Interviewer: The target is a NIPSNAP domain-containing protein from a Chloroflexota bacterium, possibly just one domain of it: MIAQLRVYTINLGQMDAWLKIFHAEAMPLIRKHGMDVDGMWTDLPRERFIWFRTYQDEADMERRDAAFYGDPEWLELMDRIRAHEAHREITIVRQVSILS

The starting design is an antibody Fv: VH: EVQLVESGGGLVQPGGSLRLSCAASGFTYSSSEMHWVRQSPGKGLEWVARINPSGTSKRYADSVKGRFTISADTSKNTAYLQMNSLRAEDTAIYYCSRFPPITNDGFAYWGQGTLVTVSS VL: DIQMTQSPILLSASVGDRVTITCRASQDINSWLAWYQQRTNGSPRLLIYSASNLQSGVPSRFSGSRSGTDFTLTISSLQPEDIADYYCQQALKTPYTFGAGTKVEIK

Backbone model:
């Protein structure tokens, strides 16, 4: 299993609005394309939003991301999403088992 | 390997028409959105249009609205730009381009371009 | 439409020099800015996305930064192969718009 660790810096004062749009609009669309959201956090100052998007393997990731970004619903949402994000970092990570 | 190959450029008179093609290859499945970007000495790089794979979401630059039509044939992994009522200012190298799937940010894939010359 | 004002138009520098190119957006675009390199007779090549993220396969001497609506591309030590035109582009929303370009040459 692999995932994208996504760390978004949210515009100052916009975290509550961001969480609302993410829960109401982004998450249903992510799930429509068969991707899981495996954990969501803010940092303690509520300036960063940290979350995982999970996939079976690299081929699955490429296929589902392409379908998601080509979806008309994403294209209608994209400007509003990007307007809240001051910066983002994306790291591709591989699952490691937790020892007993 | 991902490749984008443009074709269909040439010399045409003002008021004429051309159809450009962008063939994509090296993907494991159906592609995401496709963009056309043109480059001319007068205006530099200019985004022209985009289409999603199903053909249901299209956007155009104001300078080409009503004259250009973007379309796609997913069975051939190809996008098209039908250019009608061509003007001298449409003279440019036309590129097709894509965002990468993971970041969906920045035009990471470009073809070699196809030259369109609109001249009497 | 979001206007991208790029400067300088022409930059002459010696091999090994630190080179900076600037781009100003006409309105807030957060970090949604990309930088491209275009060599003679070549297609544009993505260098930087999201203002500061280095594209895979691009040498580490390239970097990008943001201060408000002002964006900077830096080449820490100019190499002969860096002779090219450079363009910024806002990626916030359509229509996507580009700077007019900066020609970088070796003096």
């Amino acid at each position: 299993m692999i995932a994208q660790l996504r760390v978004y810096t949210i515009n100052l004062g916009q975290m509550d609005a961001w969480l609302k749009i993410f829960h109401a609009e982004a998450m249903p669309l992510i799930r429509k394309h068969g991707m899981d959201v495996d954990g969501m956090w803010t940092d303690l100052p509520r300036e960063r939003f940290i979350w995982f998007r999970t996939y079976q393997d690299e081929a699955d990731m490429e296929r589902r991301d392409a379908a998601f970004y080509g979806d008309p619903e994403w294209l209608e949402l994209m400007d509003r999403i990007r307007a809240h994000e001051a910066h983002r970092e994306i790291t591709i990570v591989r699952q490691v088992s937790i020892l007993s | 390997e991902v490749q984008l190959v443009e074709s269909g450029g040439g010399l045409v008179q003002p008021g004429g028409s051309l159809r450009l093609s962008c063939a994509a290859s090296g993907f494991t499945y159906s592609s995401s959105e496709m963009h056309w970007v043109r480059q001319s000495p007068g205006k530099g790089l200019e985004w022209v249009a985009r289409i999603n794979p199903s053909g249901t979401s299209k956007r155009y630059a104001d300078s080409v609205k009503g004259r250009f039509t973007i379309s796609a044939d997913t069975s051939k992994n190809t996008a098209y730009l039908q250019m009608n009522s061509l003007r001298a200012e449409d003279t440019a190298i036309y590129y097709c381009s894509r965002f990468p799937p993971i970041t969906n940010d920045g035009f990471a894939y470009w073809g070699q371009g196809t030259l369109v010359t609109v001249s009497s | 439409d979001i206007q991208m004002t790029q400067s300088p138009i022409l930059l002459s520098a010696s091999v090994g020099d630190r080179v900076t190119i600037t781009c100003r957006a006409s309105q807030d675009i957060n970090s949604w800015l990309a930088w491209y390199q275009q060599r003679t007779n070549g297609s544009p090549r993505l260098l930087i996305y999201s203002a500061s993220n280095l594209q895979s396969g691009v040498p580490s001497r390239f970097s990008g930064s943001r201060s408000g609506t002002d964006f900077t591309l830096t080449i820490s030590s100019l190499q002969p192969e860096d002779i090219a035109d450079y363009y910024c582009q806002q990626a916030l929303k359509t229509p996507y718009t580009f700077g007019a370009g900066t020609k970088v040459e070796i003096k």

How does it sit?

Designer: Every structure and outcome here is computed rather than measured. Binder residues carry HC or LC, for heavy or light chain, numbered sequentially along each; unprefixed residues are the target's.

The heavy chain lies along a helical stretch, with HC Y29 against A66, HC P53 against G70 and HC R50 against L75. In CDR-H3, the backbones of HC I102, HC T103 and HC N104 hydrogen-bond to R6, R88 and R82, respectively. In CDR-L1, LC S31 bonds to the strand backbone at A86, and LC W32 rests against R82, E85 and R88.

Interviewer: Is HC S57M + LC S52E likely to strengthen binding?

Designer: No, it probably weakens it greatly. HC S57 in CDR-H2 only grazes P72 and L75, and LC S52 in CDR-L2 grazes H87. With a longer side chain at both sites, no reliable pose emerges, and either substitution could be responsible.

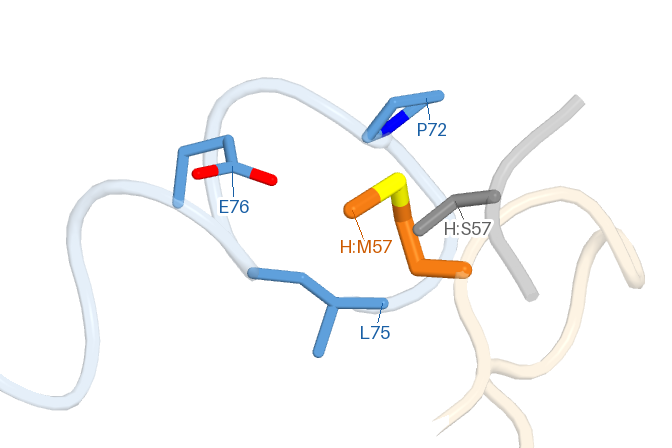
HC S57M near P72, L75 and E76, with the old side chain gray, the new one orange and target residues blue. Each close-up shows one of several predicted models, with close polar atoms joined by dashes; the text counts only contacts that most of the models share.

Interviewer: Is HC Y29D + HC P101L predicted to bind less or more avidly than the running best?

Designer: Far less avidly, with no dependable pose. Aspartate replaces the CDR-H1 ring lying on A66, and leucine removes a backbone-stiffening proline from CDR-H3, near E62, D65, A66 and Y69. Either lost packing or a looser loop might explain it.

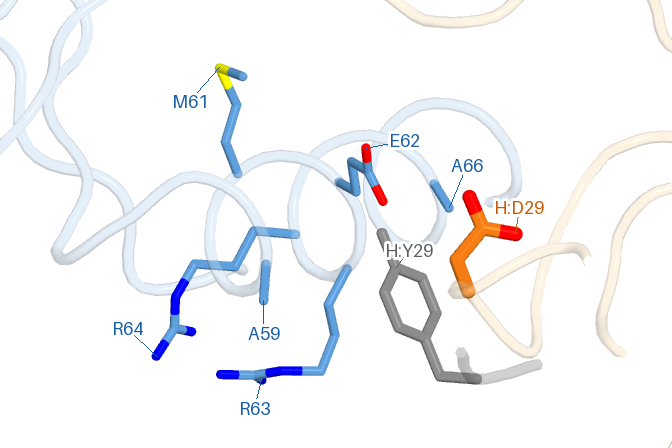
HC Y29D, laid onto the earlier pose, near E62, R63 and A66.

Interviewer: Suppose HC S32G + LC S31T were introduced. What would happen to binding?

Designer: It would probably weaken sharply, and the binder's placement becomes uncertain. HC S32 in CDR-H1 only brushes A66, but LC S31 bonds closely to the A86 backbone, where threonine's extra methyl may fit poorly.

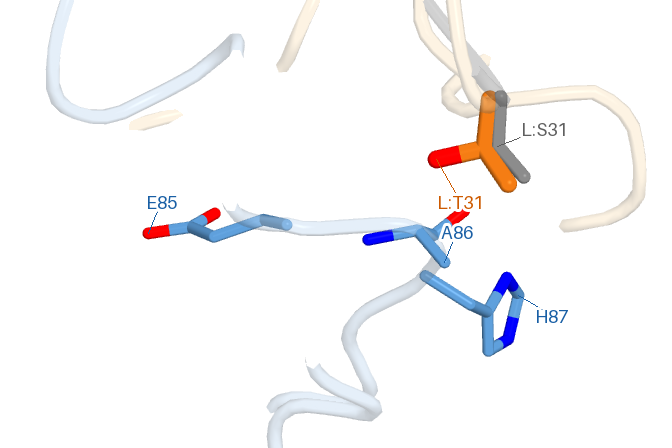
LC S31T, laid onto the earlier pose, beside E85, A86 and H87.

Interviewer: Does HC I102V + LC S52N lose or gain predicted affinity?

Designer: It gains, becoming the running best. The smaller valine keeps the backbone bond to R6 and the packing on M61, and adds contact with Q4. Asparagine reaches far enough to hydrogen-bond to H87, which LC S31 now also leans on. Either substitution could supply the gain.

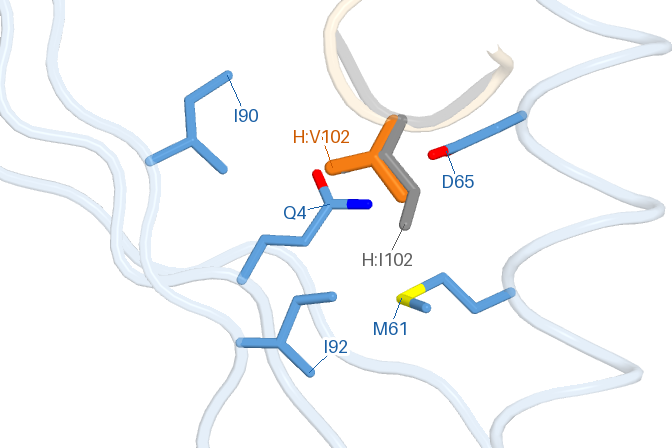
HC I102V among Q4, M61, D65, I90 and I92.

Interviewer: Should I expect HC T28N + LC S31T to leave binding intact, or change it?

Designer: Expect a large change for the worse, without a credible pose. In the running best, HC T28 in CDR-H1 hydrogen-bonds to E62, and LC S31 holds A86 and H87. Both variants containing LC S31T fare badly, which casts suspicion on it, though neither isolates it.

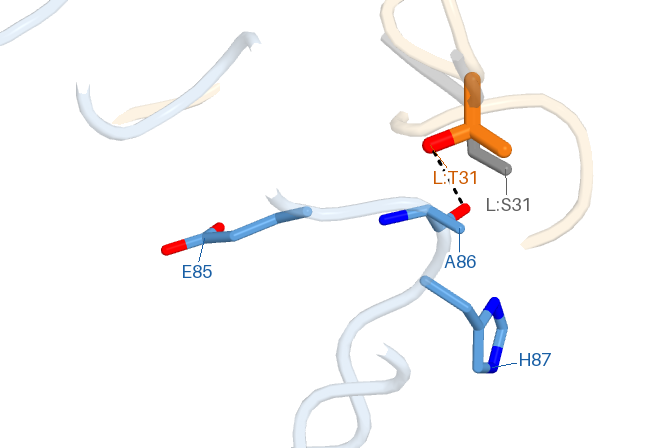
LC S31T beside E85, A86 and H87.

Interviewer: Is HC E33T + LC L92G likely to strengthen binding?

Designer: Yes, likely by a lot, and this becomes the running best. Threonine in CDR-H1 only skims Y69, G70 and L75, much as glutamate does, while glycine in CDR-L3 gives up leucine's packing on R82. Elsewhere, HC P53 settles onto G70 and LC N30 bonds to N11. Shedding charge and bulk may let neighboring residues seat better.

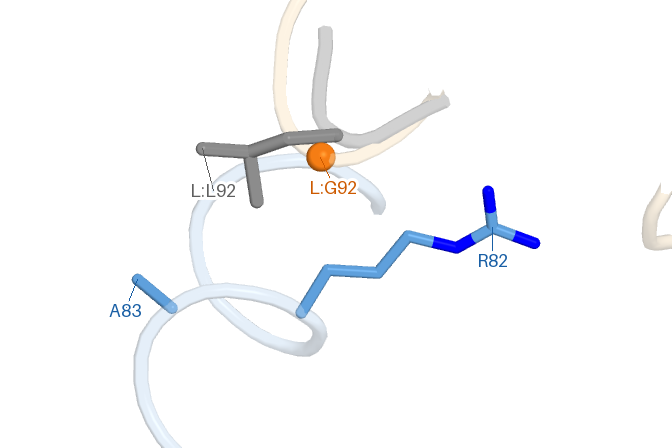
LC L92G beside R82 and A83.

Interviewer: Would LC S31P + LC W32R be expected to bind less or more avidly?

Designer: Far less avidly, with no convincing pose. Proline lacks both serine's hydroxyl and a backbone NH, so it is poorly equipped to bond with A86. Arginine replaces a broad ring with a positive charge beside R82 and R88, which may repel it.

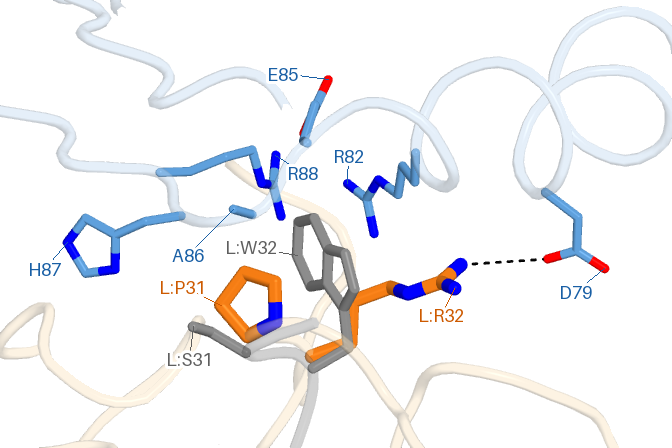
LC S31P + LC W32R near R82, E85, A86, H87 and R88.

Interviewer: What would happen to binding with HC Y29F + HC S32H?

Designer: It would probably weaken. Histidine packs against A66 more fully than serine, but phenylalanine keeps none of tyrosine's steady contacts with E62, R63 and A66. The HC T28 bond to E62 also goes. Tyrosine's hydroxyl may help position the ring on this charged stretch of helix.

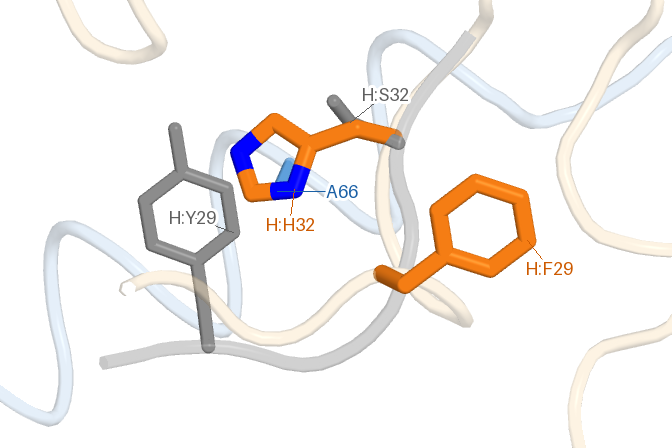
HC Y29F + HC S32H near A66, with the old binder laid onto the new pose.

Interviewer: Does HC P53A + LC S31E lose or gain predicted affinity?

Designer: It loses affinity. Glutamate forms a salt bridge with R88 and bonds to H87, but serine's bonds to the A86 backbone disappear. Alanine in CDR-H2 loses proline's contact with G70, and HC V102 comes away from I92. The new charge pair apparently cannot offset these losses.

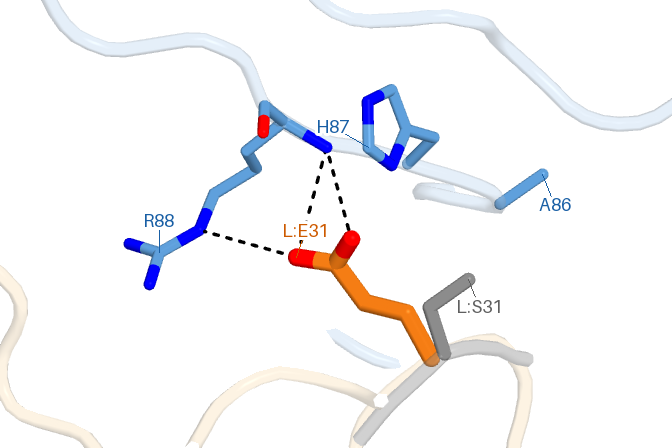
LC S31E beside A86, H87 and R88.

Interviewer: Should I expect HC T33V + HC N104G to leave binding intact?

Designer: No, expect a change for the worse. Valine packs against L75, and the HC V102 backbone gains a bond to Y69. Glycine keeps the backbone bond to R82 but has no side chain to lay against Y69, and HC P53 leaves G70. That lost packing may outweigh the additions.

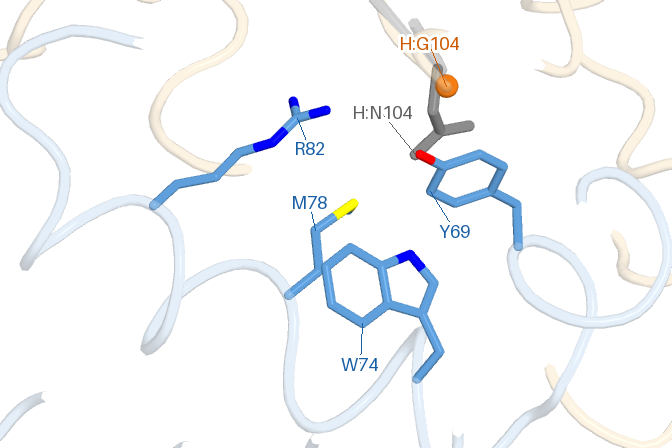
HC N104G near Y69, W74, M78 and R82.

Interviewer: Is HC S32H + HC S57G likely to strengthen binding?

Designer: No, it probably weakens it. Histidine again meets A66, while glycine gives up the contact serine now makes with P72. HC R59 gains L75, but HC Y29 loses A66, HC N52 loses L75 and HC P53 loses G70. In both variants with this histidine, residue HC 29 leaves A66, suggesting competition for that spot.

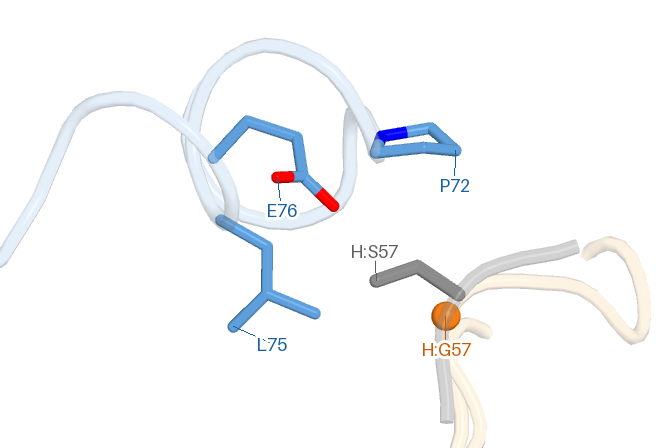
HC S57G near P72, L75 and E76.

Interviewer: Is LC A91L + LC Y96W predicted to bind less or more avidly?

Designer: More avidly, making it the running best. Both sit in CDR-L3. Leucine keeps alanine's backbone bond to R82, and tryptophan packs against M78, which tyrosine hardly reaches, although HC N52 loses its contact with L75. A larger ring against methionine is a plausible source of the gain, but leucine may contribute.

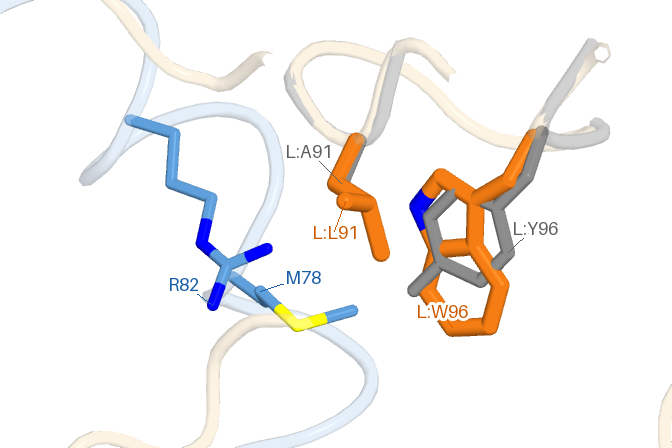
LC A91L + LC Y96W beside M78 and R82.

Interviewer: Suppose HC S31T + LC S50V were introduced. What then?

Designer: Binding would probably weaken. In CDR-H1, threonine merely brushes A66, as serine does. In CDR-L2, valine turns a faint contact with H87 into packing and a backbone bond. HC N52 regains L75 and HC D105 pairs with R82. However, the HC V102 backbone loses R6, which may matter more than those gains.

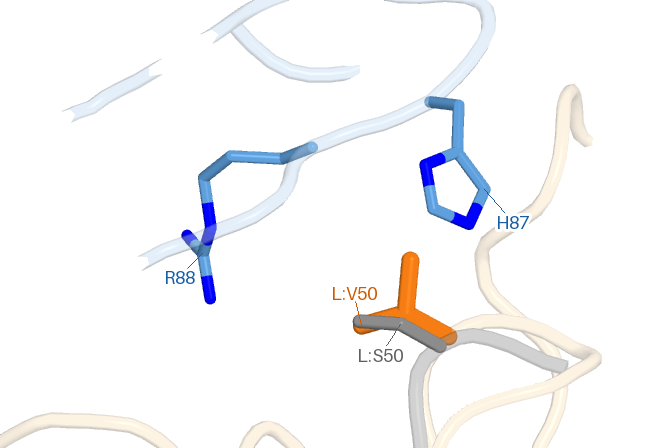
LC S50V beside H87 and R88.

Interviewer: Does HC Y29F + HC N104D lose or gain predicted affinity?

Designer: It loses a great deal. Aspartate keeps asparagine's contacts and adds a bond to W74 and a salt bridge with R82. Yet phenylalanine again loses hold of E62, R63 and A66. Also gone are the bonds from HC T28 to E62 and HC V102 to R6, and HC N52's packing on G70.

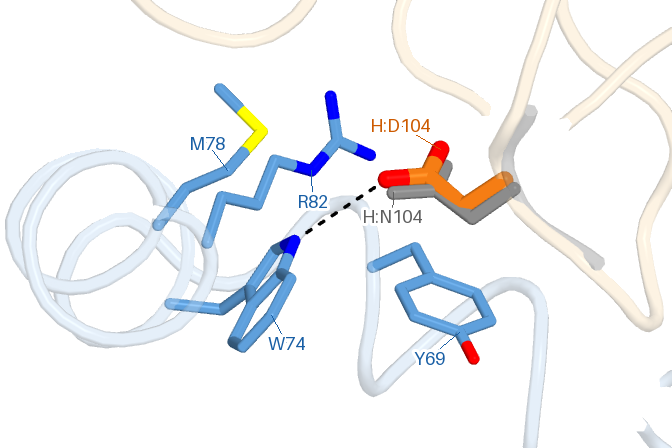
HC N104D near Y69, W74, M78 and R82.

Interviewer: Should I expect HC N104D + LC N53T to leave binding intact, or change it?

Designer: Expect it to worsen. Threonine in CDR-L2 drops asparagine's faint contacts with H87 and R88. Aspartate bonds to W74 and pairs with both R82 and R88, while HC P101 and HC V102 gain helix contacts. But CDR-H3 loses its backbone bonds to R6 and R88, and HC Y29 leaves E62. The R6 bond goes in both aspartate variants, so the charge may pull the loop out of position.

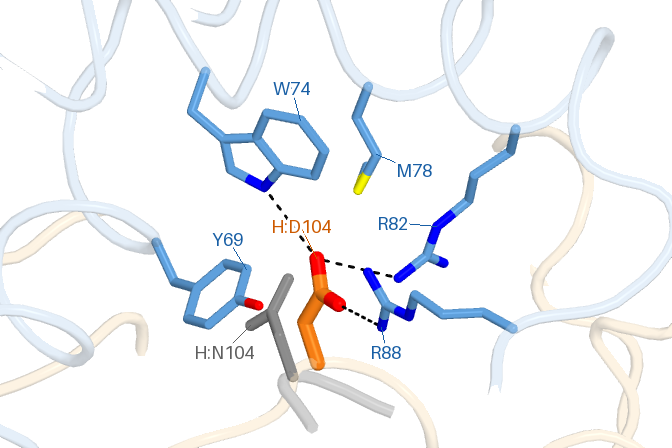
HC N104D near Y69, W74, M78, R82 and R88.

Interviewer: Which design comes out best overall?

Designer: The one carrying HC E33T + HC I102V + LC S52N + LC A91L + LC L92G + LC Y96W. It has a confident pose and is predicted to bind far better than the start: VH: EVQLVESGGGLVQPGGSLRLSCAASGFTYSSSTMHWVRQSPGKGLEWVARINPSGTSKRYADSVKGRFTISADTSKNTAYLQMNSLRAEDTAIYYCSRFPPVTNDGFAYWGQGTLVTVSS VL: DIQMTQSPILLSASVGDRVTITCRASQDINSWLAWYQQRTNGSPRLLIYSANNLQSGVPSRFSGSRSGTDFTLTISSLQPEDIADYYCQQLGKTPWTFGAGTKVEIK

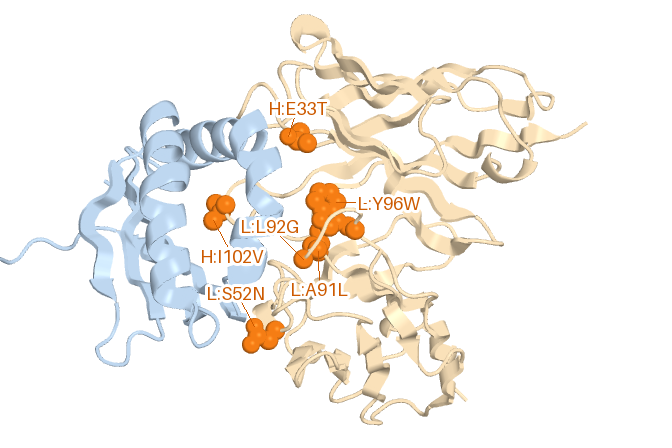
The final complex, target pale blue and binder pale orange, with side chains that differ from the start as orange spheres.

Interviewer: What does this target want from a binder?

Designer: The predictions favor preserving backbone hydrogen bonds: from HC V102, HC T103 and HC N104 to R6, R88 and R82, and from LC S31 to A86. That suggests a compact hydrophobic side chain at HC 102, neutral asparagine at HC 104 and serine at LC 31, with LC N30 alongside, bonding to N11 and the backbone around E85.

On the helices, they favor threonine at HC 28 for E62, tyrosine at HC 29 for E62, R63 and A66, and proline at HC 53 for G70. Tryptophan suits LC 32, against R82 and R88, and LC 96, against M78. Small, uncharged residues at HC 33 and LC 92 do well together.

Substitutions come in pairs, so individual preferences are inferences. Still, the predictions argue against replacing LC S31 or HC Y29, putting histidine at HC 32, or adding acidic residues for salt bridges to R82 and R88 at the expense of existing backbone bonds.